# Shaping a nanobody against a CheY-like receiver domain

The target, a Flavobacterium CheY protein or CheY-like receiver domain: MKDPKLLFYLDDDRDDLTFFKDAAAQLGHLVTTYTNAPDLMLDLNLAAEKPHAIFLDVHMPLVNGEEILAVLKQSNDWKNIPVVMISGAYPKKLVKQYTDSGADYLMKKRSTMPDLKTAIDEALQSLPMTSV

The starting nanobody: QVQLQESGGGLVQAGGSLRLSCAASGSTFSIYALGWYRQAPGKEREFVAGIYILDVILYADSVKGRFTISRDNDTVYLQMNSLKPEDTAVYYCAASRWLSLMSSEAIDYWGQGTQVTVSS

Predicted starting complex, target first:
């Protein structure tokens, strides 16, 4: 039995948001989904409870995922929230860019529910402990 | 509608300084990021510096330590020190409702540009 976690996920693809939310729910986690960065940032600013991790899609047409990662990691209020990047592919140049910008994990997109659940579980296990 | 007006460009010798200003007017309450791009002759526009929600600041690597972005309400400034001939470009103010300045598709408003020329 896994510890329930609060997760935020930013992706402009609603099907990907739904697929991820369903997979995480089967693992016992609560996911808040966002289609735009301003809504995510407003909730982070107002939230009484910060998420255990933020998942960011790399390929959004109006939003540069590396830029959002940098904004989160340069904020004194948010830099300690783990950030997981999600992409279909990770060329070595992209891996270096996200690692240098402070990404905590690089998760590959999965097309089946079992693979996605495994990927989410592995990502969360690689992040810092949240129990107090 | 948002309008962006740049000022402060000019000619300066290498090693010199210039301060650019960008005044934003109109319906600015939905702008989440303001910043600067530049375009050298024969090159594409490139991101220079941005100031975001909660005053988070990002710089292009090529200007870190030499340029400083700041904001006073709806006016954004770019202090450019230790200028190099490579900094010669038209500088554009840019505004985004999408919290993104590094994707040109996310820029909702552009200024008309101001020329900065750095002579050796």
């Amino acid at each position: 039995m896994k510890d329930p976690k609060l997760l935020f996920y930013l992706d402009d693809d609603r099907d990907d948001l739904t697929f991820f939310k369903d997979a995480a729910a089967q693992l016992g986690h609560l996911v808040t989904t966002y289609t735009n960065a301003p809504d995510l940032m407003l909730d982070l600013n107002l939230a009484a409870e910060k998420p255990h991790a933020i998942f960011l899609d790399v390929h959004m047409p109006l939003v540069n995922g590396e830029e959002i990662l940098a904004v989160l990691k340069q904020s004194n209020d948010w830099k300690n929230i783990p950030v997981v990047m999600i992409s279909g592919a990770y060329p070595k140049k992209l891996v270096k860019q996200y690692t240098d910008s402070g990404a905590d994990y690089l998760m590959k997109k999965r097309s089946t529910m079992p693979d996605l659940k495994t990927a989410i579980d592995e990502a969360l296990q690689s992040l810092p402990m949240t129990s107090v | 509608q948002v309008q962006l007006q740049e000022s402060g460009g000019g000619l300066v010798q290498a090693g010199g300084s210039l301060r650019l200003s960008c005044a934003a007017s109109g319906s600015t309450f939905s702008i989440y990021a303001l910043g600067w791009y530049r375009q050298a002759p024969g090159k594409e526009r490139e991101f220079v510096a941005g100031i975001y929600i909660l005053d988070v600041i990002l710089y292009a690597d090529s200007v870190k330590g030499r340029f400083t972005i700041s904001r006073d309400n709806d006016t954004v400034y770019l202090q450019m020190n230790s200028l190099k001939p490579e900094d010669t470009a038209v500088y554009y103010c840019a505004a985004s409702r999408w919290l993104s300045l590094m994707s040109s598709e996310a820029i909702d408003y552009w200024g008309q540009g101001t020329q900065v020329t750095v002579s050796s």

The site takes in two helical stretches of the target, Ala37 to Asn45 and Glu67 to Gln74, along with loop residues Asn36, Leu62, Val63, Asn64, Ser75 and Trp78. Residues are numbered sequentially along each chain, with no antibody numbering scheme.

Every structure here, and every gain or loss in binding, is computed rather than measured. Each step makes one replacement in the nanobody and is compared with the reference, the best design so far. The first reference is the starting nanobody, which has no reliably modelled position on the target.

## CDR3 and the surroundings of Glu67

What happens on changing leucine 99 to methionine in CDR3?

The nanobody is predicted to bind more tightly, and this becomes the reference. A well-defined complex appears, with Met99 resting against the target's Ala37, Pro38 and Met41. A flexible, unbranched side chain may fit this nonpolar patch better, though there are no dependable leucine contacts to compare.

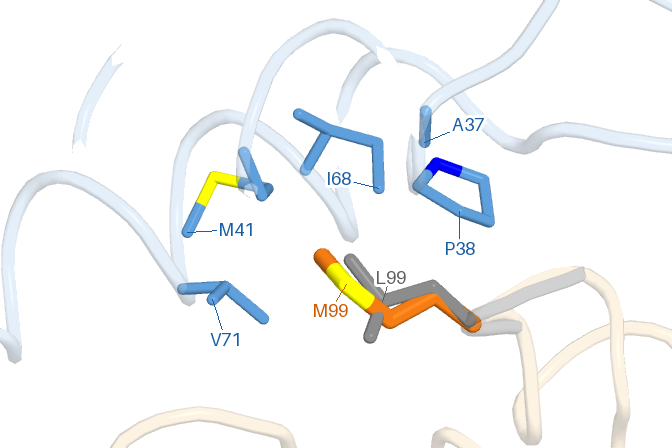
Leucine 99 to methionine near Ala37, Pro38, Met41, Ile68 and Val71, with the old side chain gray, the new one orange and target residues blue. The close-ups each come from a single predicted structure, whose polar contacts are dashed; the description keeps to bonds found in a majority of the models.

How does methionine 102 to phenylalanine, in the same loop, fare?

Predicted binding is improved, and the replacement is kept. Met102 lies against the target's Glu67 and hydrogen-bonds to it through the backbone. Phe102 does both and also reaches the target's Asn64, so the broad ring probably helps by covering more surface.

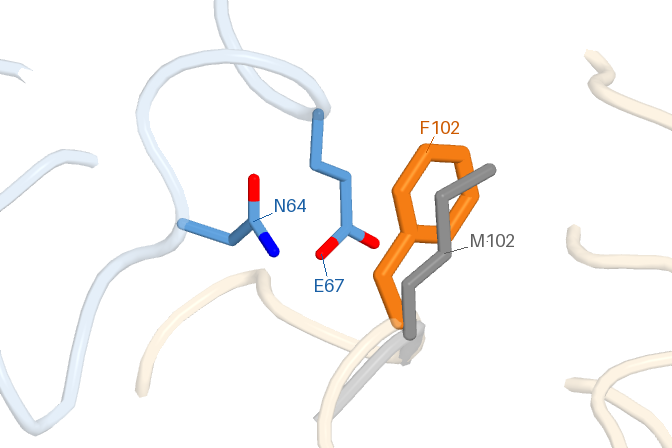
Methionine 102 to phenylalanine beside the target's Asn64 and Glu67.

What does tyrosine 52 to phenylalanine do in CDR2?

It is predicted to be very harmful, so Tyr52 stays. The tyrosine hydrogen-bonds to the target's Glu67 and packs against Glu67 and Val71, whereas the variant has no reliable placement. Only a hydroxyl is removed, which suggests that its bond to the carboxylate anchors the complex.

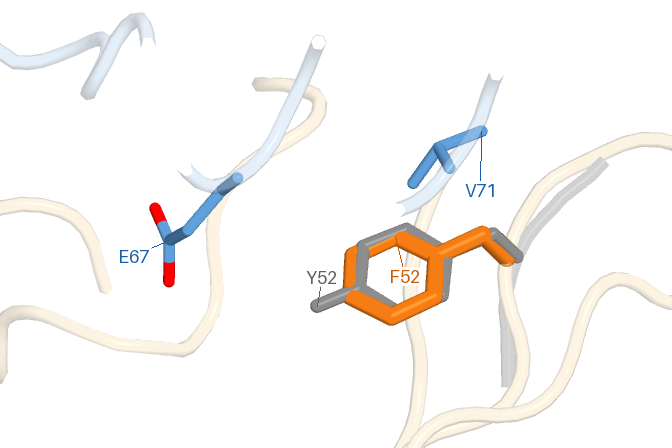
Tyrosine 52 to phenylalanine beside the target's Glu67 and Val71.

Back in CDR3, what follows from leucine 101 to isoleucine?

Predicted binding is much weaker, and the reference stands. Leu101 touches the target through a backbone hydrogen bond to Glu67, and with isoleucine the complex becomes uncertain. The contacts do not explain this, but branching next to the backbone may disturb the loop's shape.

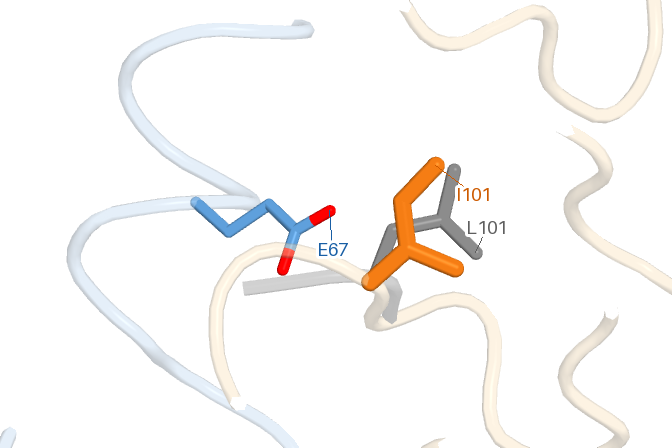
Leucine 101 to isoleucine near the target's Glu67.

Next door, what is the effect of phenylalanine 102 to arginine?

This is expected to hurt badly and is set aside. The ring's contacts with the target's Asn64 and Glu67 give way to a complex that cannot be modelled with confidence. Although arginine could in principle pair with glutamate, this position seems to prefer nonpolar packing.

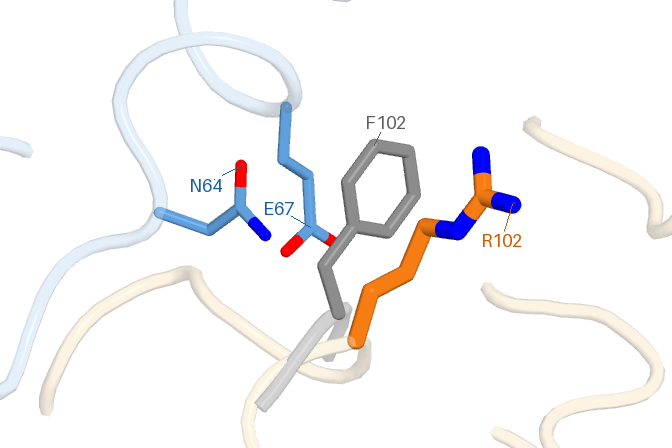
Phenylalanine 102 to arginine beside the target's Asn64 and Glu67.

And serine 100 to tryptophan, also in CDR3?

Predicted binding is sharply reduced, so Ser100 remains. The serine hydrogen-bonds to the target's Glu67, while the tryptophan variant finds no convincing arrangement. A large indole may simply lack room beside the neighboring target loop.

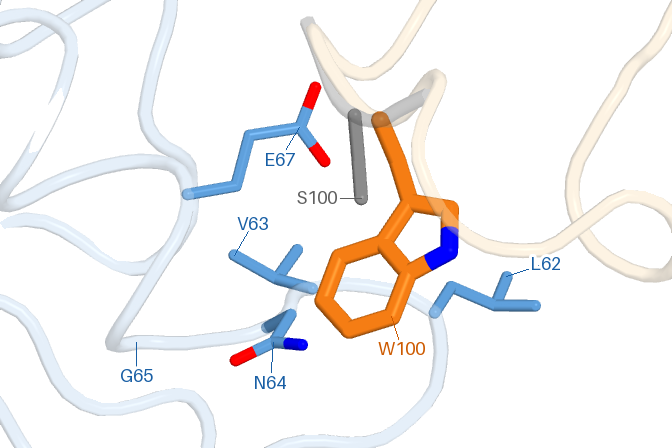
Serine 100 to tryptophan near the target's Leu62, Val63, Asn64, Gly65 and Glu67.

## CDR2 and CDR3 across the two helices

What comes of isoleucine 53 to glycine in CDR2?

The design is predicted to bind more weakly and is dropped. Ile53 sits on the target's Met41 and Leu42, but glycine makes no lasting contact. Elsewhere, the nanobody's Trp98 gains contact with Pro38, while its Leu54 leaves Trp78 and its Ser100 loses the bond to Glu67. Removing the side chain probably uncovers a hydrophobic patch and lets the interface shift.

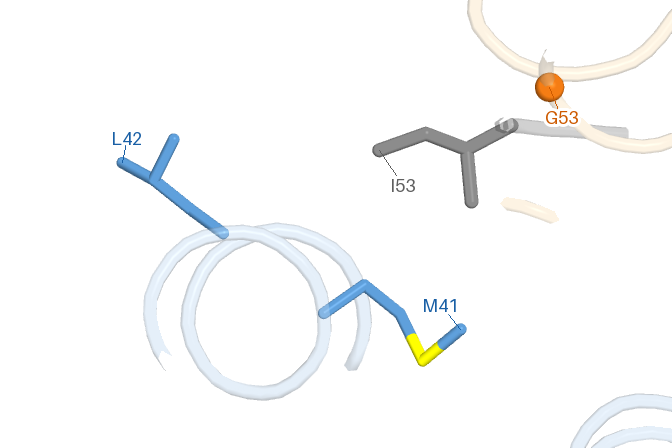
Isoleucine 53 to glycine beside the target's Met41 and Leu42.

How does CDR3 respond to leucine 101 to serine?

The replacement is predicted to be very harmful, and Leu101 is retained. The reference's backbone bond to the target's Glu67 is no longer seen, since the variant has no trustworthy bound position. With both a small polar residue and an isomer faring poorly, leucine's particular shape may be what supports the loop.

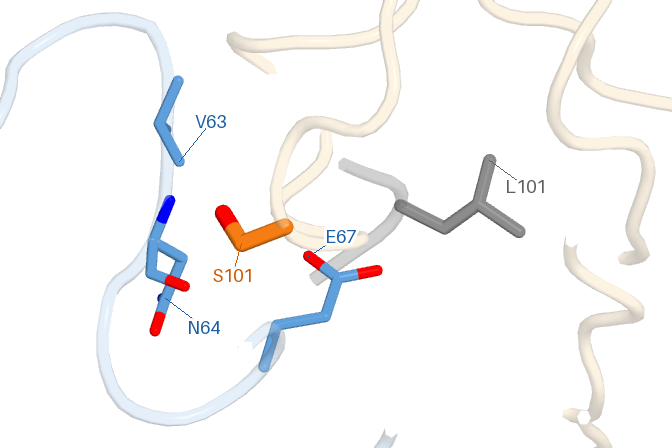
Leucine 101 to serine, laid onto the reference's pose, near the target's Val63, Asn64 and Glu67.

What about phenylalanine 102 to glutamine?

Predicted binding is weaker, so the ring stays. Gln102 preserves the backbone bond and packing with the target's Glu67 but loses Asn64. Like methionine, it covers less than phenylalanine, which supports the idea that the ring's extra reach matters.

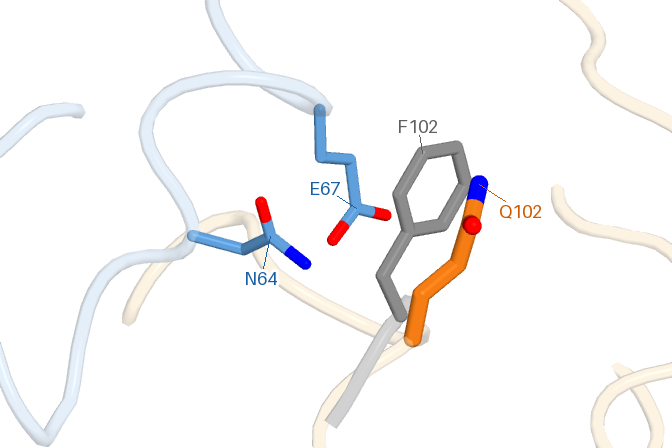
Phenylalanine 102 to glutamine beside the target's Asn64 and Glu67.

In CDR2, what does leucine 58 to methionine bring?

It is expected to hurt and is not carried forward. Both side chains lie against the target's Ala70 and Gln74, so the contacts leave the difference unexplained. The more flexible methionine may pay more to settle into the same place.

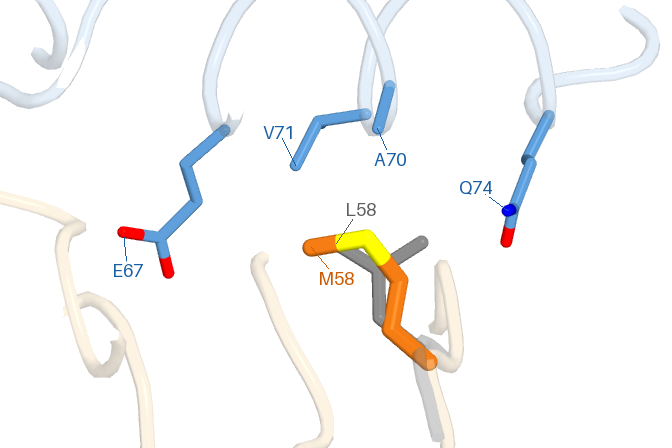
Leucine 58 to methionine near the target's Glu67, Ala70, Val71 and Gln74.

## The face around Pro38 and Leu42

Where does isoleucine 53 to phenylalanine in CDR2 lead?

Predicted binding is stronger, making this the new reference. Phe53 meets the same target residues, Met41 and Leu42, and presumably covers them more fully, consistent with the loss seen for glycine. The nanobody's Ser100 gives up its hydrogen bond to Glu67, so that bond appears dispensable.

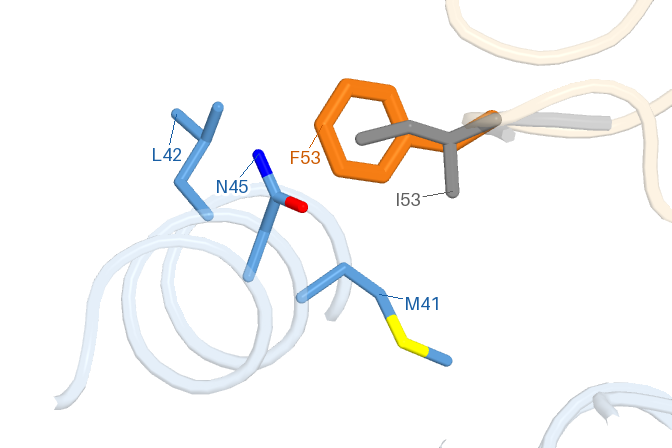
Isoleucine 53 to phenylalanine near the target's Met41, Leu42 and Asn45.

What happens in CDR1 with tyrosine 32 to asparagine?

Predicted binding is reduced, and Tyr32 is kept. Either residue touches the target's Pro38. Aromatic rings stack well on proline, however, and a small polar amide probably makes a poorer partner.

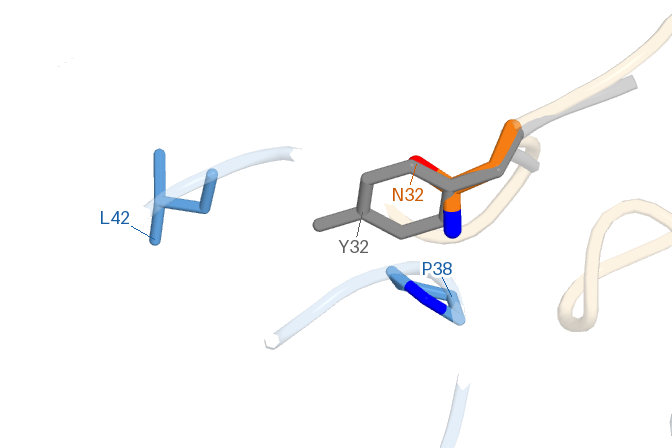
Tyrosine 32 to asparagine near the target's Pro38 and Leu42.

## The Asn45 and Trp78 edge, and CDR3

How does leucine 54 to proline in CDR2 turn out?

It is predicted to be helpful and joins the reference. Proline keeps leucine's contacts with the target's Asn45 and Trp78, while the nanobody's Met99 loses touch with Val71 and its Phe102 with Asn64. These contacts do not account for a gain. Proline may stiffen the loop in a suitable shape or sit well against the indole.

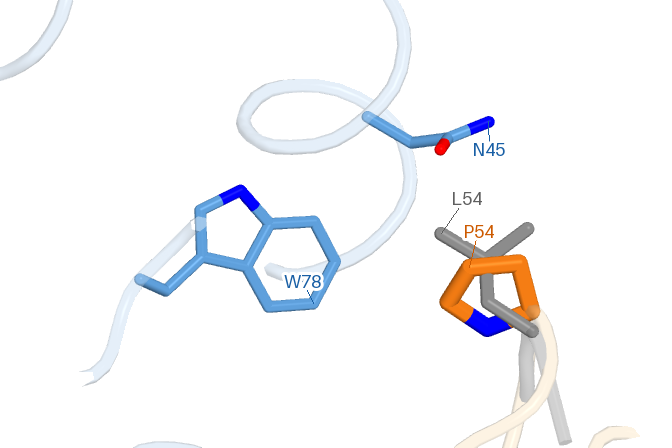
Leucine 54 to proline beside the target's Asn45 and Trp78.

What does proline 54 to threonine do?

The nanobody is predicted to bind far more weakly, so Pro54 stays. Thr54 still touches the target's Trp78, but both it and its neighbor Phe53 lose Asn45. The nanobody's Phe102 regains Asn64 without making up the loss. This suggests that proline helps position its neighbor too.

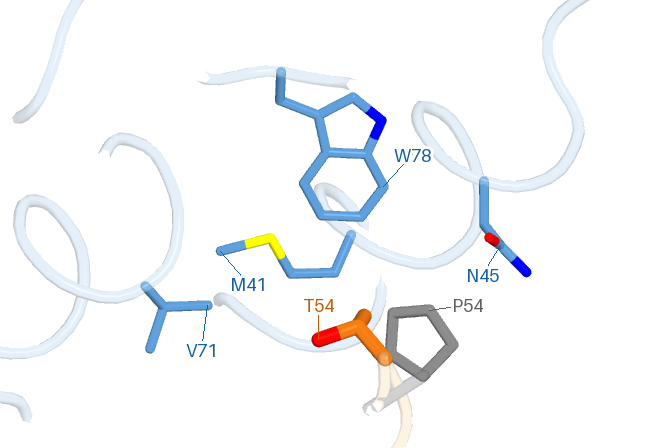
Proline 54 to threonine near the target's Met41, Asn45, Val71 and Trp78.

And proline 54 to glutamate?

Predicted binding is weaker, leaving the reference as it is. Glu54 only grazes the target's Asn45 and loses Trp78, although the nanobody's Ser100 recovers its bond to Glu67. A charged side chain seems ill suited to an edge where nonpolar leucine and proline both pack.

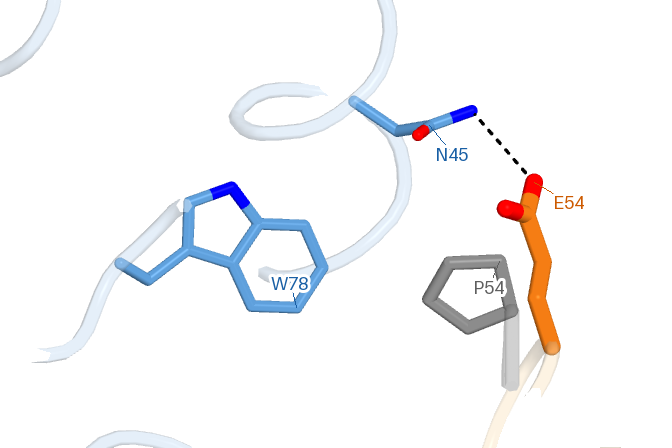
Proline 54 to glutamate near the target's Asn45 and Trp78.

In CDR3, what results from leucine 101 to proline?

This is expected to hurt greatly and is discarded. Leu101 has its backbone bond to the target's Glu67, but the proline variant cannot be placed reliably. Proline lacks a backbone NH and restricts the chain. Since isoleucine and serine also fare badly, the common cause may be a disturbed loop shape.

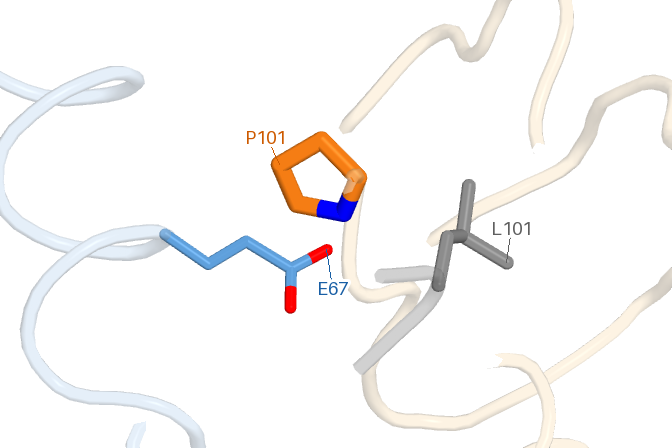
Leucine 101 to proline, laid onto the reference's pose, near the target's Glu67.

## The whole interface

The best design overall carries Phe53, Pro54, Met99 and Phe102. It is predicted to bind far more tightly than the start, with a confidently modelled interface.

Its sequence: QVQLQESGGGLVQAGGSLRLSCAASGSTFSIYALGWYRQAPGKEREFVAGIYFPDVILYADSVKGRFTISRDNDTVYLQMNSLKPEDTAVYYCAASRWMSLFSSEAIDYWGQGTQVTVSS

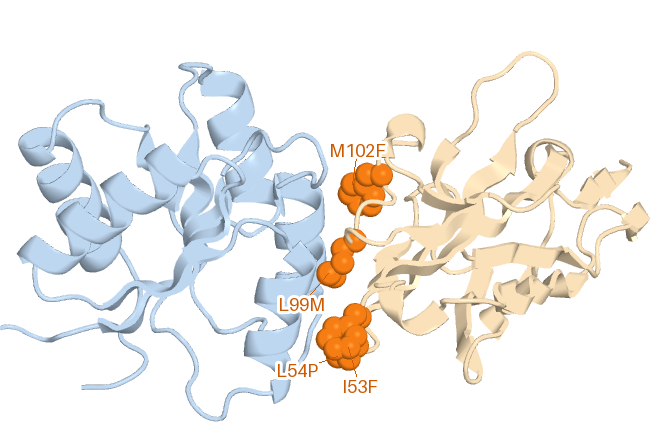
The final complex, with the target pale blue, the nanobody pale orange and the side chains that differ from the start as orange spheres.

What does this target want from a binder?

The predictions favor a polar anchor surrounded by close packing. The target's Glu67 takes hydrogen bonds from the nanobody's Tyr52 and from the backbone at 101 and 102. Position 52 needs its hydroxyl, 101 prefers leucine, and 102 does best with an aromatic ring.

The target's Ala37, Pro38, Met41 and Leu42 favor nonpolar cover, supplied by methionine at 99 and aromatic rings at 32 and 53. Proline at 54 suits Asn45 and Trp78, and leucine at 58 suits Ala70 and Gln74. The nanobody's Val56 and Trp98 also pack against the target, though neither is varied.

The predictions argue against great bulk at 100, polar or charged side chains at 54 and 102, and shrinking 32 or 53. Even conservative replacements at 52, 58 and 101 are expected to weaken binding.